# Minibinder design against a Roadblock/LAMTOR2 domain protein

The target was a Roadblock/LAMTOR2 domain-containing protein from Verrucomicrobiota.

Target sequence: MRTPLQVALDTDEKLDAKGVVALVNKIPGVKACSILFGDGLSLAGGLPAELDTDGICAMAPSLIQRVENHLVDTKLGLLRGMTLSCMKGAITFYMHENLCLAALHGDLDLPGETRDKLSRVVHELSRKYSHPV

Starting binder: MTREERIDAEAERLARERIVQLRRHLRRVGAPPELDPDDPAVLDQLRRNGRHWLRNGVDVEAILRALA

Modelled complex:
């Protein structure tokens, strides 16, 4: 029987974070992905080296937290994702508890089905890294 | 000591504090060995993250508290 993470990624493989990155990288539209702790430390995968040097992953938690602080009274609920759309590409962050999935993609938004899948992936993967055994 | 030297020194201190916290966290959650807090590359990443935080006035204590 497949786990929820295996269902989300349509696989029978037992998945660690590296396995998740490998499958996410195969999704059409995804150019690269990284799984990060809430301080921007990479658990698996990676974005192109120039983006790491520019610190976008290191700064993402602070940006996300500032946005969440301004959303608290809007009744939209918790921020689950944030897309930075640029002239030559986009990066989307999906957050759950202690984990963040960062996906680099082209200038077009990811399809809703893919966005739901990535949101589920980070949700299910975070269960391994956010709760005591 | 120059501003950059102060930033580097504080980033080193924060990185080493985060390593202790990370080791405790990974032990607490029973995480797989995908990340080794003793790998020098991990400490180097934390130094880089700390420098970005300090240069940009990020509330470092809020980040570390959220991860505790």
């Amino acid at each position: 029987m497949r786990t929820p993470l295996q269902v989300a990624l349509d696989t029978d493989e037992k998945l660690d974070a590296k396995g998740v990155v490998a499958l996410v990288n195969k999704i059409p539209g995804v150019k690269a992905c990284s799984i990060l702790f809430g301080d921007g430390l990479s658990l698996a995968g990676g974005l192109p080296a120039e983006l790491d040097t520019d610190g976008i992953c290191a700064m993402a938690p602070s940006l996300i937290q500032r946005v969440e602080n301004h959303l608290v009274d809007t009744k939209l609920g918790l921020l689950r994702g944030m897309t930075l759309s640029c002239m030559k590409g986009a990066i989307t962050f999906y957050m759950h508890e202690n984990l963040c999935l960062a996906a680099l993609h082209g200038d077009l938004d990811l399809p809703g089905e893919t966005r739901d899948k990535l949101s589920r992936v980070v949700h299910e993967l975070s269960r391994k890294y956010s709760h005591p055994v | 000591m120059t501003r950059e030297e102060r930033i580097d020194a504080e980033a080193e201190r924060l990185a080493r504090e985060r390593i202790v916290q990370l080791r405790r966290h990974l032990r607490r959650v029973g995480a797989p060995p995908e990340l080794d807090p003793d790998d020098p590359a991990v400490l180097d990443q934390l130094r880089r993250n700390g420098r970005h935080w300090l240069r940009n006035g990020v509330d470092v204590e809020a980040i570390l508290r959220a991860l505790a």

All structures and outcomes described here were computed predictions, and none was tested by experiment.

## Around the target's Asp39 and Leu41

The first design mutated binder arginine 18 to asparagine and asparagine 56 to phenylalanine, which seemed to diminish predicted affinity sharply. Arg18, in the first helix, had formed a salt bridge with target Asp39, while Asn56, in the second, had rested against target Met59. The variant had no reliable modelled pose. A short, neutral asparagine cannot supply a salt bridge, but either mutation could have caused the decline.

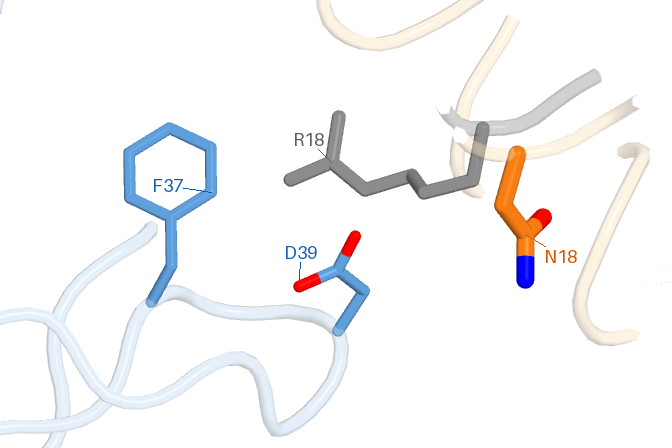
Arginine 18 to asparagine beside target Phe37 and Asp39, with the old side chain gray, the new one orange and target residues blue. In every panel, a dashed line is a polar contact in that particular model; some don't hold up in repeat predictions, and the text doesn't count them.

For the leucine 35 to phenylalanine variant, predicted affinity held steady. This loop leucine had touched target Phe37, Leu41 and Leu43. The ring kept only Leu43, while binder Glu34 gained a salt bridge with target Lys18. Gains and losses apparently balanced, and the starting binder remained the current lead.

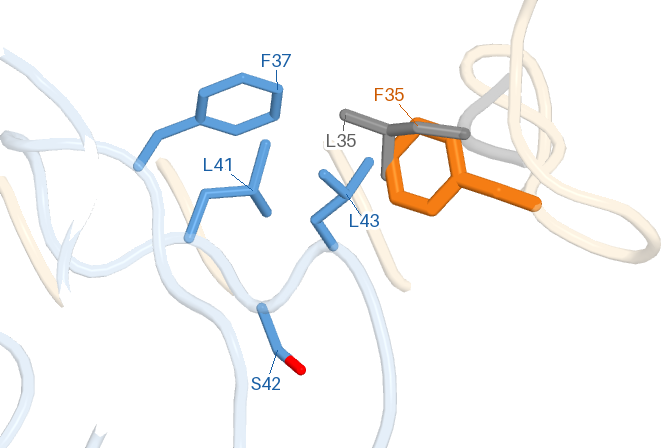
Leucine 35 to phenylalanine with target Phe37, Leu41, Ser42 and Leu43.

For the binder carrying leucine 46 to aspartate, modelled association was disfavored relative to the current lead. Leu46, in the second helix, had lain against target Leu41, and the variant could not be placed with confidence. A carboxylate was probably a poor neighbor for that leucine and the nearby acidic target Asp39.

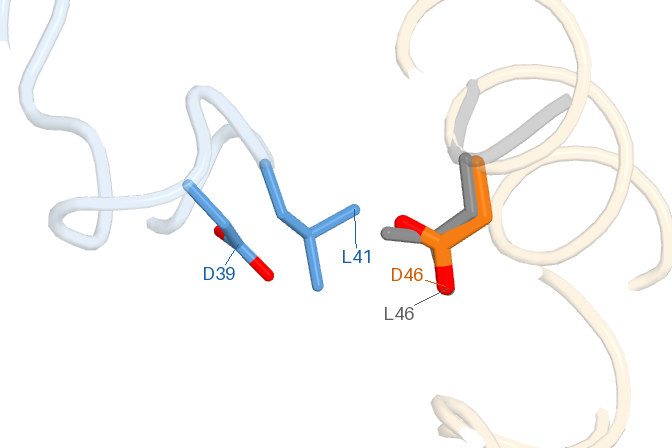
Leucine 46 to aspartate with target Asp39 and Leu41.

Versus the current lead, a design combining leucine 22 to methionine with glutamate 34 to aspartate was predicted to bind worse. Leu22, in the first helix, had contacted target Phe37. Glu34, in the loop, had hydrogen-bonded to target Tyr129 and the backbone of target Ala17 and Lys18. Aspartate has less reach, but with two mutations and no dependable pose, the cause stayed open.

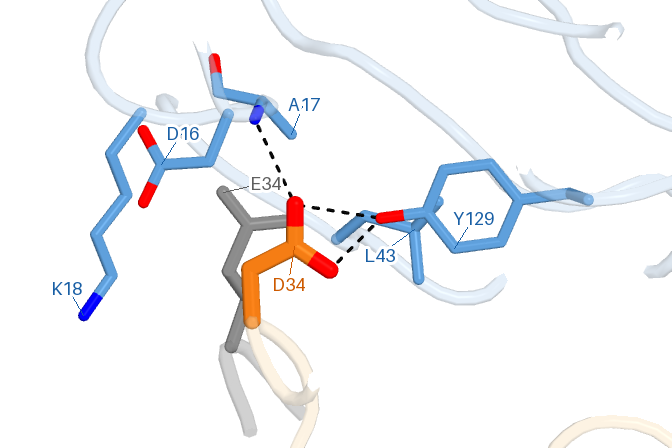
Glutamate 34 to aspartate with target Asp16, Ala17, Lys18, Leu43 and Tyr129.

## Facing the target's Asp39, Ala58 and Met59

Tryptophan 53 to phenylalanine seemed to enhance predicted affinity. The second-helix tryptophan had leaned on target Asp39 and hydrogen-bonded to the backbone of target Ala58. Phenylalanine gave up that bond but packed against target Asp39, Ala58 and Met59, suggesting that a smaller nonpolar group fitted better. This design became the current lead.

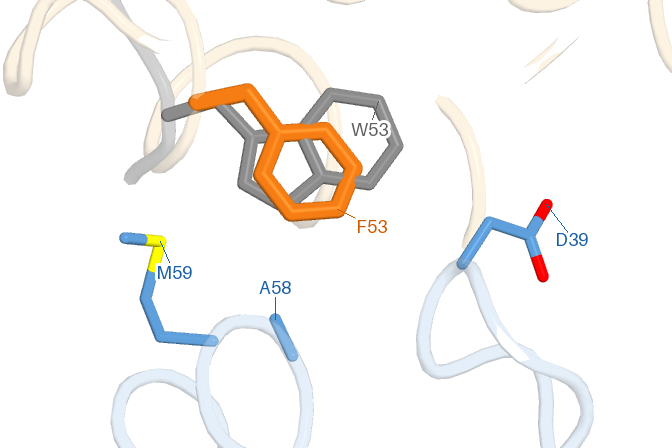
Tryptophan 53 to phenylalanine with target Asp39, Ala58 and Met59.

For the isoleucine 63 to arginine variant, computed affinity declined steeply. Ile63, in the third helix, had packed against target Asp39. Arginine formed no salt bridge with that aspartate, instead hydrogen-bonding to target Ser62 and the backbone of target Gly38. The new bonds apparently did not repay the loss of compact nonpolar packing.

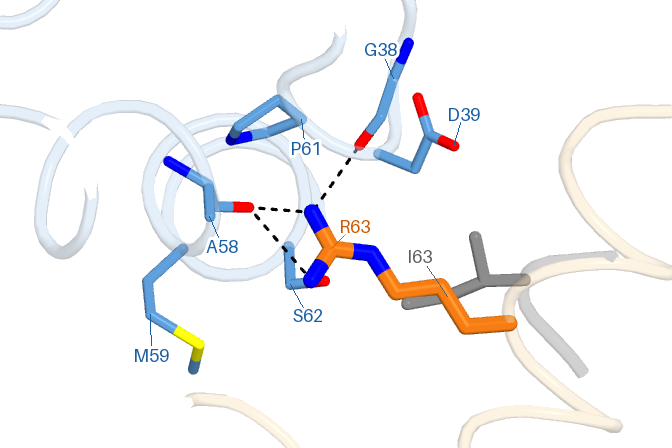
Isoleucine 63 to arginine with target Gly38, Asp39, Ala58, Met59, Pro61 and Ser62.

For the binder carrying leucine 35 to glycine and asparagine 49 to aspartate, predicted association was strongly disfavored, and no trustworthy pose emerged. Leu35 had only grazed the target in the current lead. Asn49, in the second helix, had hydrogen-bonded to the backbone of target Asp39 and Gly40 and touched target Ala58. Aspartate lacks the amide's hydrogen-bond donor and adds negative charge, while glycine loosens a loop, so both may have contributed.

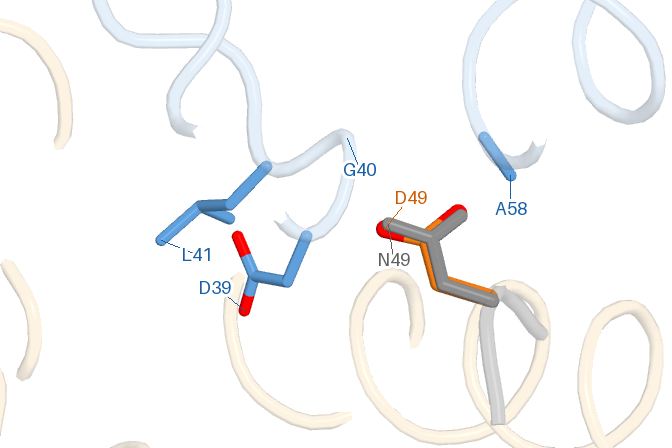
Asparagine 49 to aspartate, laid onto the earlier design's pose, with target Asp39, Gly40, Leu41 and Ala58.

Versus the current lead, glutamate 17 to glutamine together with phenylalanine 53 to methionine was predicted to bind better. Position 17, in the first helix, made no persistent target contact in either form. Met53 kept target Asp39 and Met59 but not Ala58, and binder His52 also reached target Met59. A flexible side chain may have let its neighbors settle, although neither mutation was tried alone. Both were carried forward.

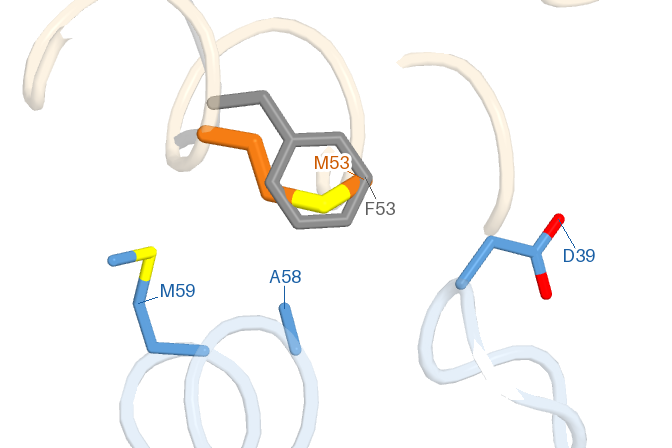
Phenylalanine 53 to methionine with target Asp39, Ala58 and Met59.

## Along the target's loop from Gly38 to Gly45

Arginine 18 to methionine paired with glutamate 34 to arginine seemed to diminish predicted affinity greatly, leaving the pose uncertain. Methionine could not preserve the salt bridge with target Asp39. Glu34 had only brushed target Lys18 and Leu43, but arginine there might have been repelled by the lysine. Both designs lacking Arg18 had fared badly, though each carried a second mutation.

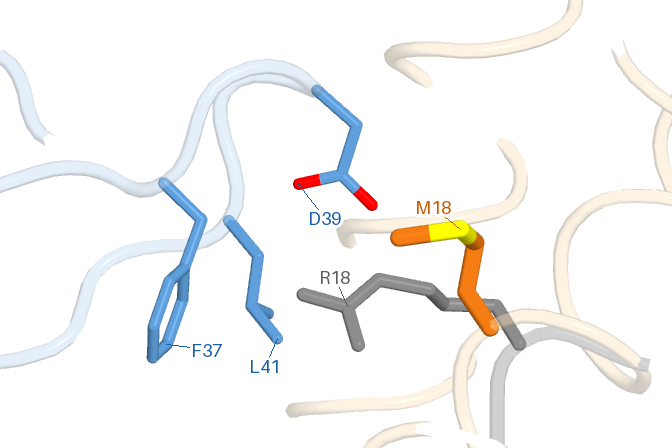
Arginine 18 to methionine, laid onto the earlier design's pose, with target Phe37, Asp39 and Leu41.

For the valine 42 to tyrosine variant, modelled affinity fell markedly. Both side chains, in the second helix, touched target Leu41. With tyrosine, however, binder Asn49 lost its hydrogen bond to the backbone of target Asp39, and binder Met53 lost contact with the same residue. The large ring probably displaced the helix, a cost that new contacts elsewhere did not offset.

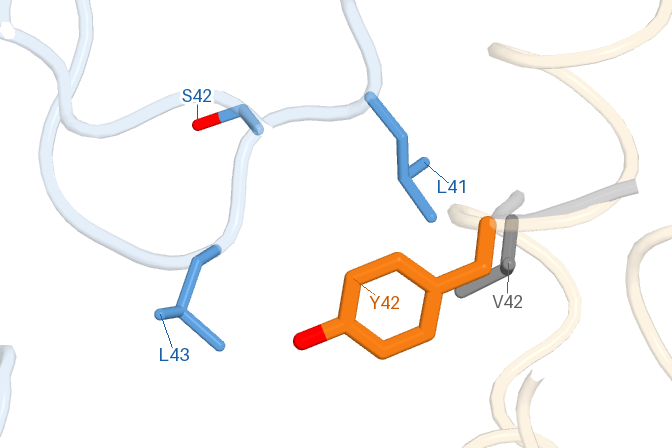
Valine 42 to tyrosine with target Leu41, Ser42 and Leu43.

For the binder carrying glutamine 17 to glutamate and leucine 46 to alanine, predicted association was on par with the current lead, which was retained. Position 17 again made no lasting contact. Ala46 scarcely reached target Leu41, but binder Arg18 now packed against that leucine. This suggested that the earlier Asp46 had suffered more from its charge than from its smaller size.

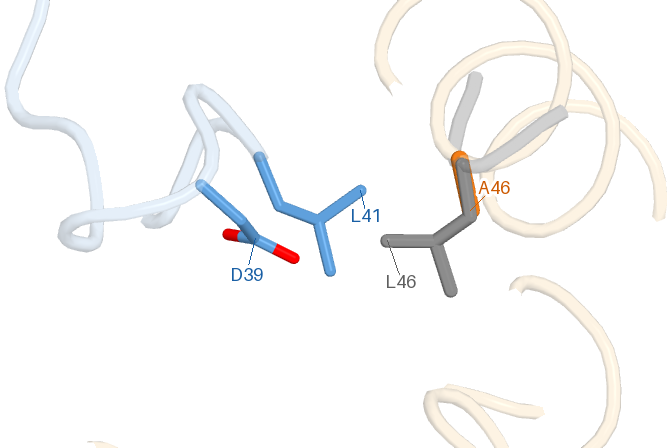
Leucine 46 to alanine with target Asp39 and Leu41.

Versus the current lead, glutamate 34 to isoleucine combined with asparagine 49 to tyrosine was predicted to bind far worse, with no convincing pose. Glu34 had made only glancing contacts, whereas Asn49 had hydrogen-bonded to the backbone of target Asp39 and Gly40. A bulky tyrosine was unlikely to reproduce that geometry, though the isoleucine could not be ruled out as a cause.

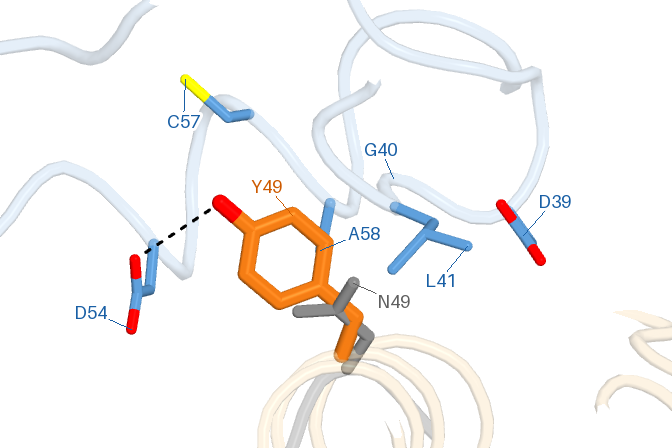
Asparagine 49 to tyrosine with target Asp39, Gly40, Leu41, Asp54, Cys57 and Ala58.

## Near the target's Phe37, Lys128 and Tyr129

Histidine 25 to leucine seemed to enhance predicted affinity. In the first helix, His25 had hydrogen-bonded to the backbone of target Tyr129. Leucine instead packed against target Phe37 and His131, and binder Val29 gained contact with target Lys128. Covering this aromatic patch appeared to be worth more than the hydrogen bond, and the design became the current lead.

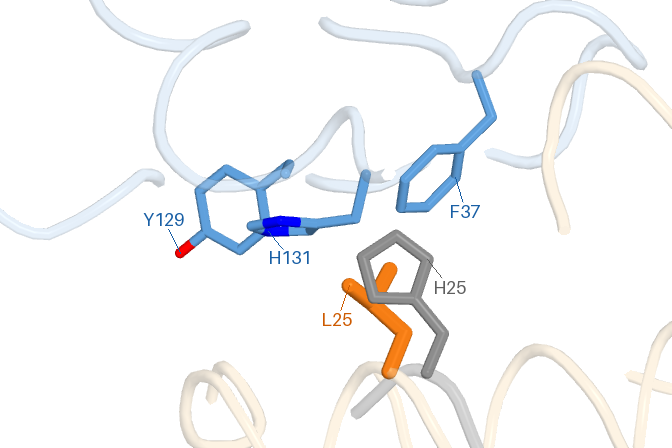
Histidine 25 to leucine with target Phe37, Tyr129 and His131.

For the variant with aspartate 8 to alanine and proline 32 to glutamate, computed affinity improved. Position 8, in the first helix, had no stable target contact before or after. In the loop, Pro32 had touched target Leu43. Glu32 kept that contact and added a salt bridge with target Lys128, plus packing and a hydrogen bond with target Tyr129. These plausibly outweighed its proximity to the like-charged target Asp16, but alanine, which favors helices, may also have helped. Both mutations joined the current lead.

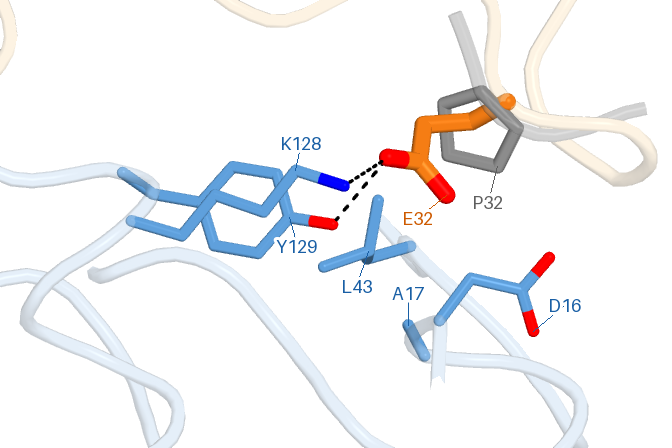
Proline 32 to glutamate with target Asp16, Ala17, Leu43, Lys128 and Tyr129.

For the binder carrying leucine 25 to tyrosine and isoleucine 63 to histidine, modelled association was heavily disfavored. Tyr25 kept target Phe37 but traded packing against target Tyr129 for hydrogen bonds to that residue's backbone and to target Asn98. His63 left target Asp39 to bond with the backbone of target Gly38, as Arg63 had. Both mutations exchanged nonpolar packing for polar contacts, and their effects could not be separated.

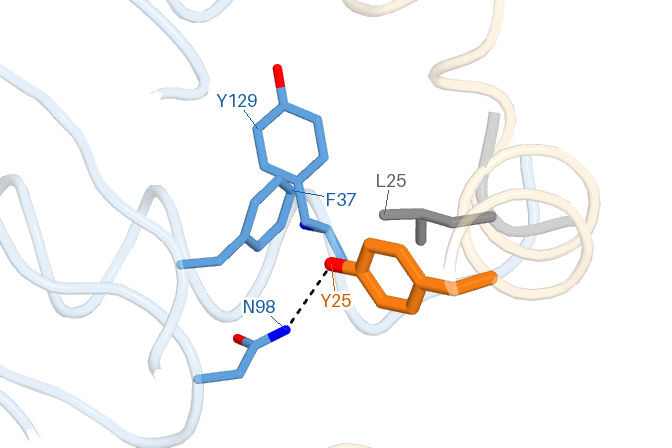
Leucine 25 to tyrosine with target Phe37, Asn98 and Tyr129.

Versus the current lead, valine 29 to glutamate was predicted to bind worse. Val29, in the first helix, had packed against target Lys128 and Tyr129. Glutamate kept only the lysine contact, and binder Glu32 lost both its salt bridge with that lysine and its packing against target Leu43. A second acid so close by may have pushed Glu32 out of position.

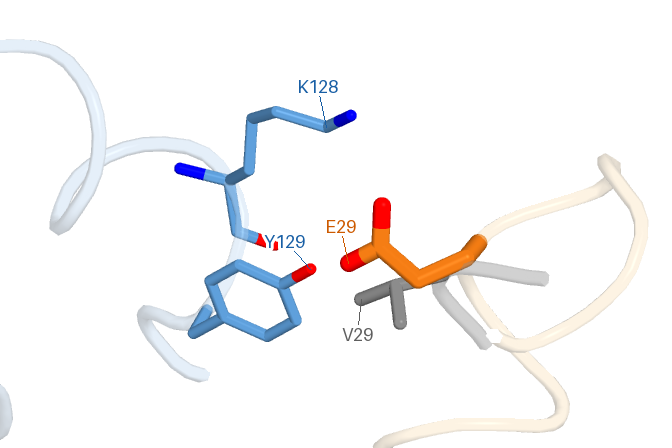
Valine 29 to glutamate with target Lys128 and Tyr129.

## Beside the target's Gly40 and Ala58

Asparagine 49 to tryptophan seemed to diminish predicted affinity severely. The indole packed against target Gly40, Leu41 and Ala58, but the hydrogen bonds to the backbone of target Asp39 and Gly40 disappeared, as did the bond from binder His52 to the backbone of target Gly55. This single mutation suggested that the site needed a small, neutral amide, consistent with the aspartate and tyrosine designs.

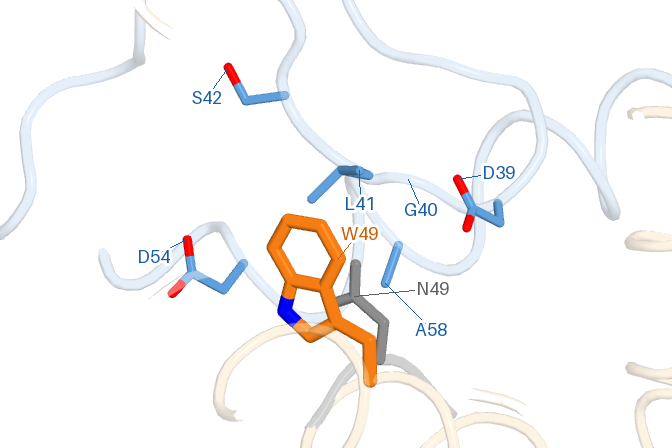
Asparagine 49 to tryptophan with target Asp39, Gly40, Leu41, Ser42, Asp54 and Ala58.

## The whole interface

The best design overall carried aspartate 8 to alanine, glutamate 17 to glutamine, histidine 25 to leucine, proline 32 to glutamate and tryptophan 53 to methionine. It was predicted to bind far better than the starting binder, and its interface was modelled with confidence.

Final binder: MTREERIAAEAERLARQRIVQLRRLLRRVGAEPELDPDDPAVLDQLRRNGRHMLRNGVDVEAILRALA

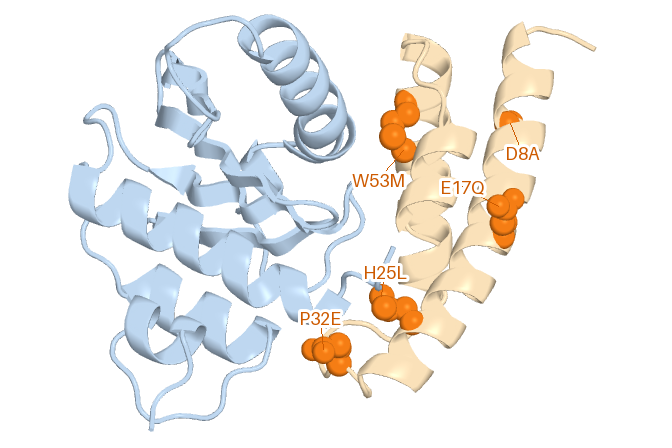
The final complex, with the target pale blue, the binder pale orange and side chains that differ from the start as orange spheres.

The predictions favored a binder that surrounded target Asp39. Binder Asn49 hydrogen-bonded to the backbone there, Arg18 supplied the opposite charge, and the nonpolar Met53 and Ile63 packed alongside. Support was firmest for the small amide at 49 and the isoleucine at 63, since each was also mutated alone. At 53, nonpolar side chains smaller than tryptophan were preferred.

Near target Phe37, Lys128 and Tyr129, the predictions favored aliphatic side chains at binder positions 25 and 29, and probably a glutamate at 32 to reach the lysine and tyrosine. Binder position 35 tolerated phenylalanine, and 46 appeared to tolerate alanine.

The predictions argued against large rings at binder positions 42 and 49, acids at 29 and 46, and polar replacements at 63. Neither extra bulk nor extra hydrogen bonds appeared to help when they displaced well-fitted contacts.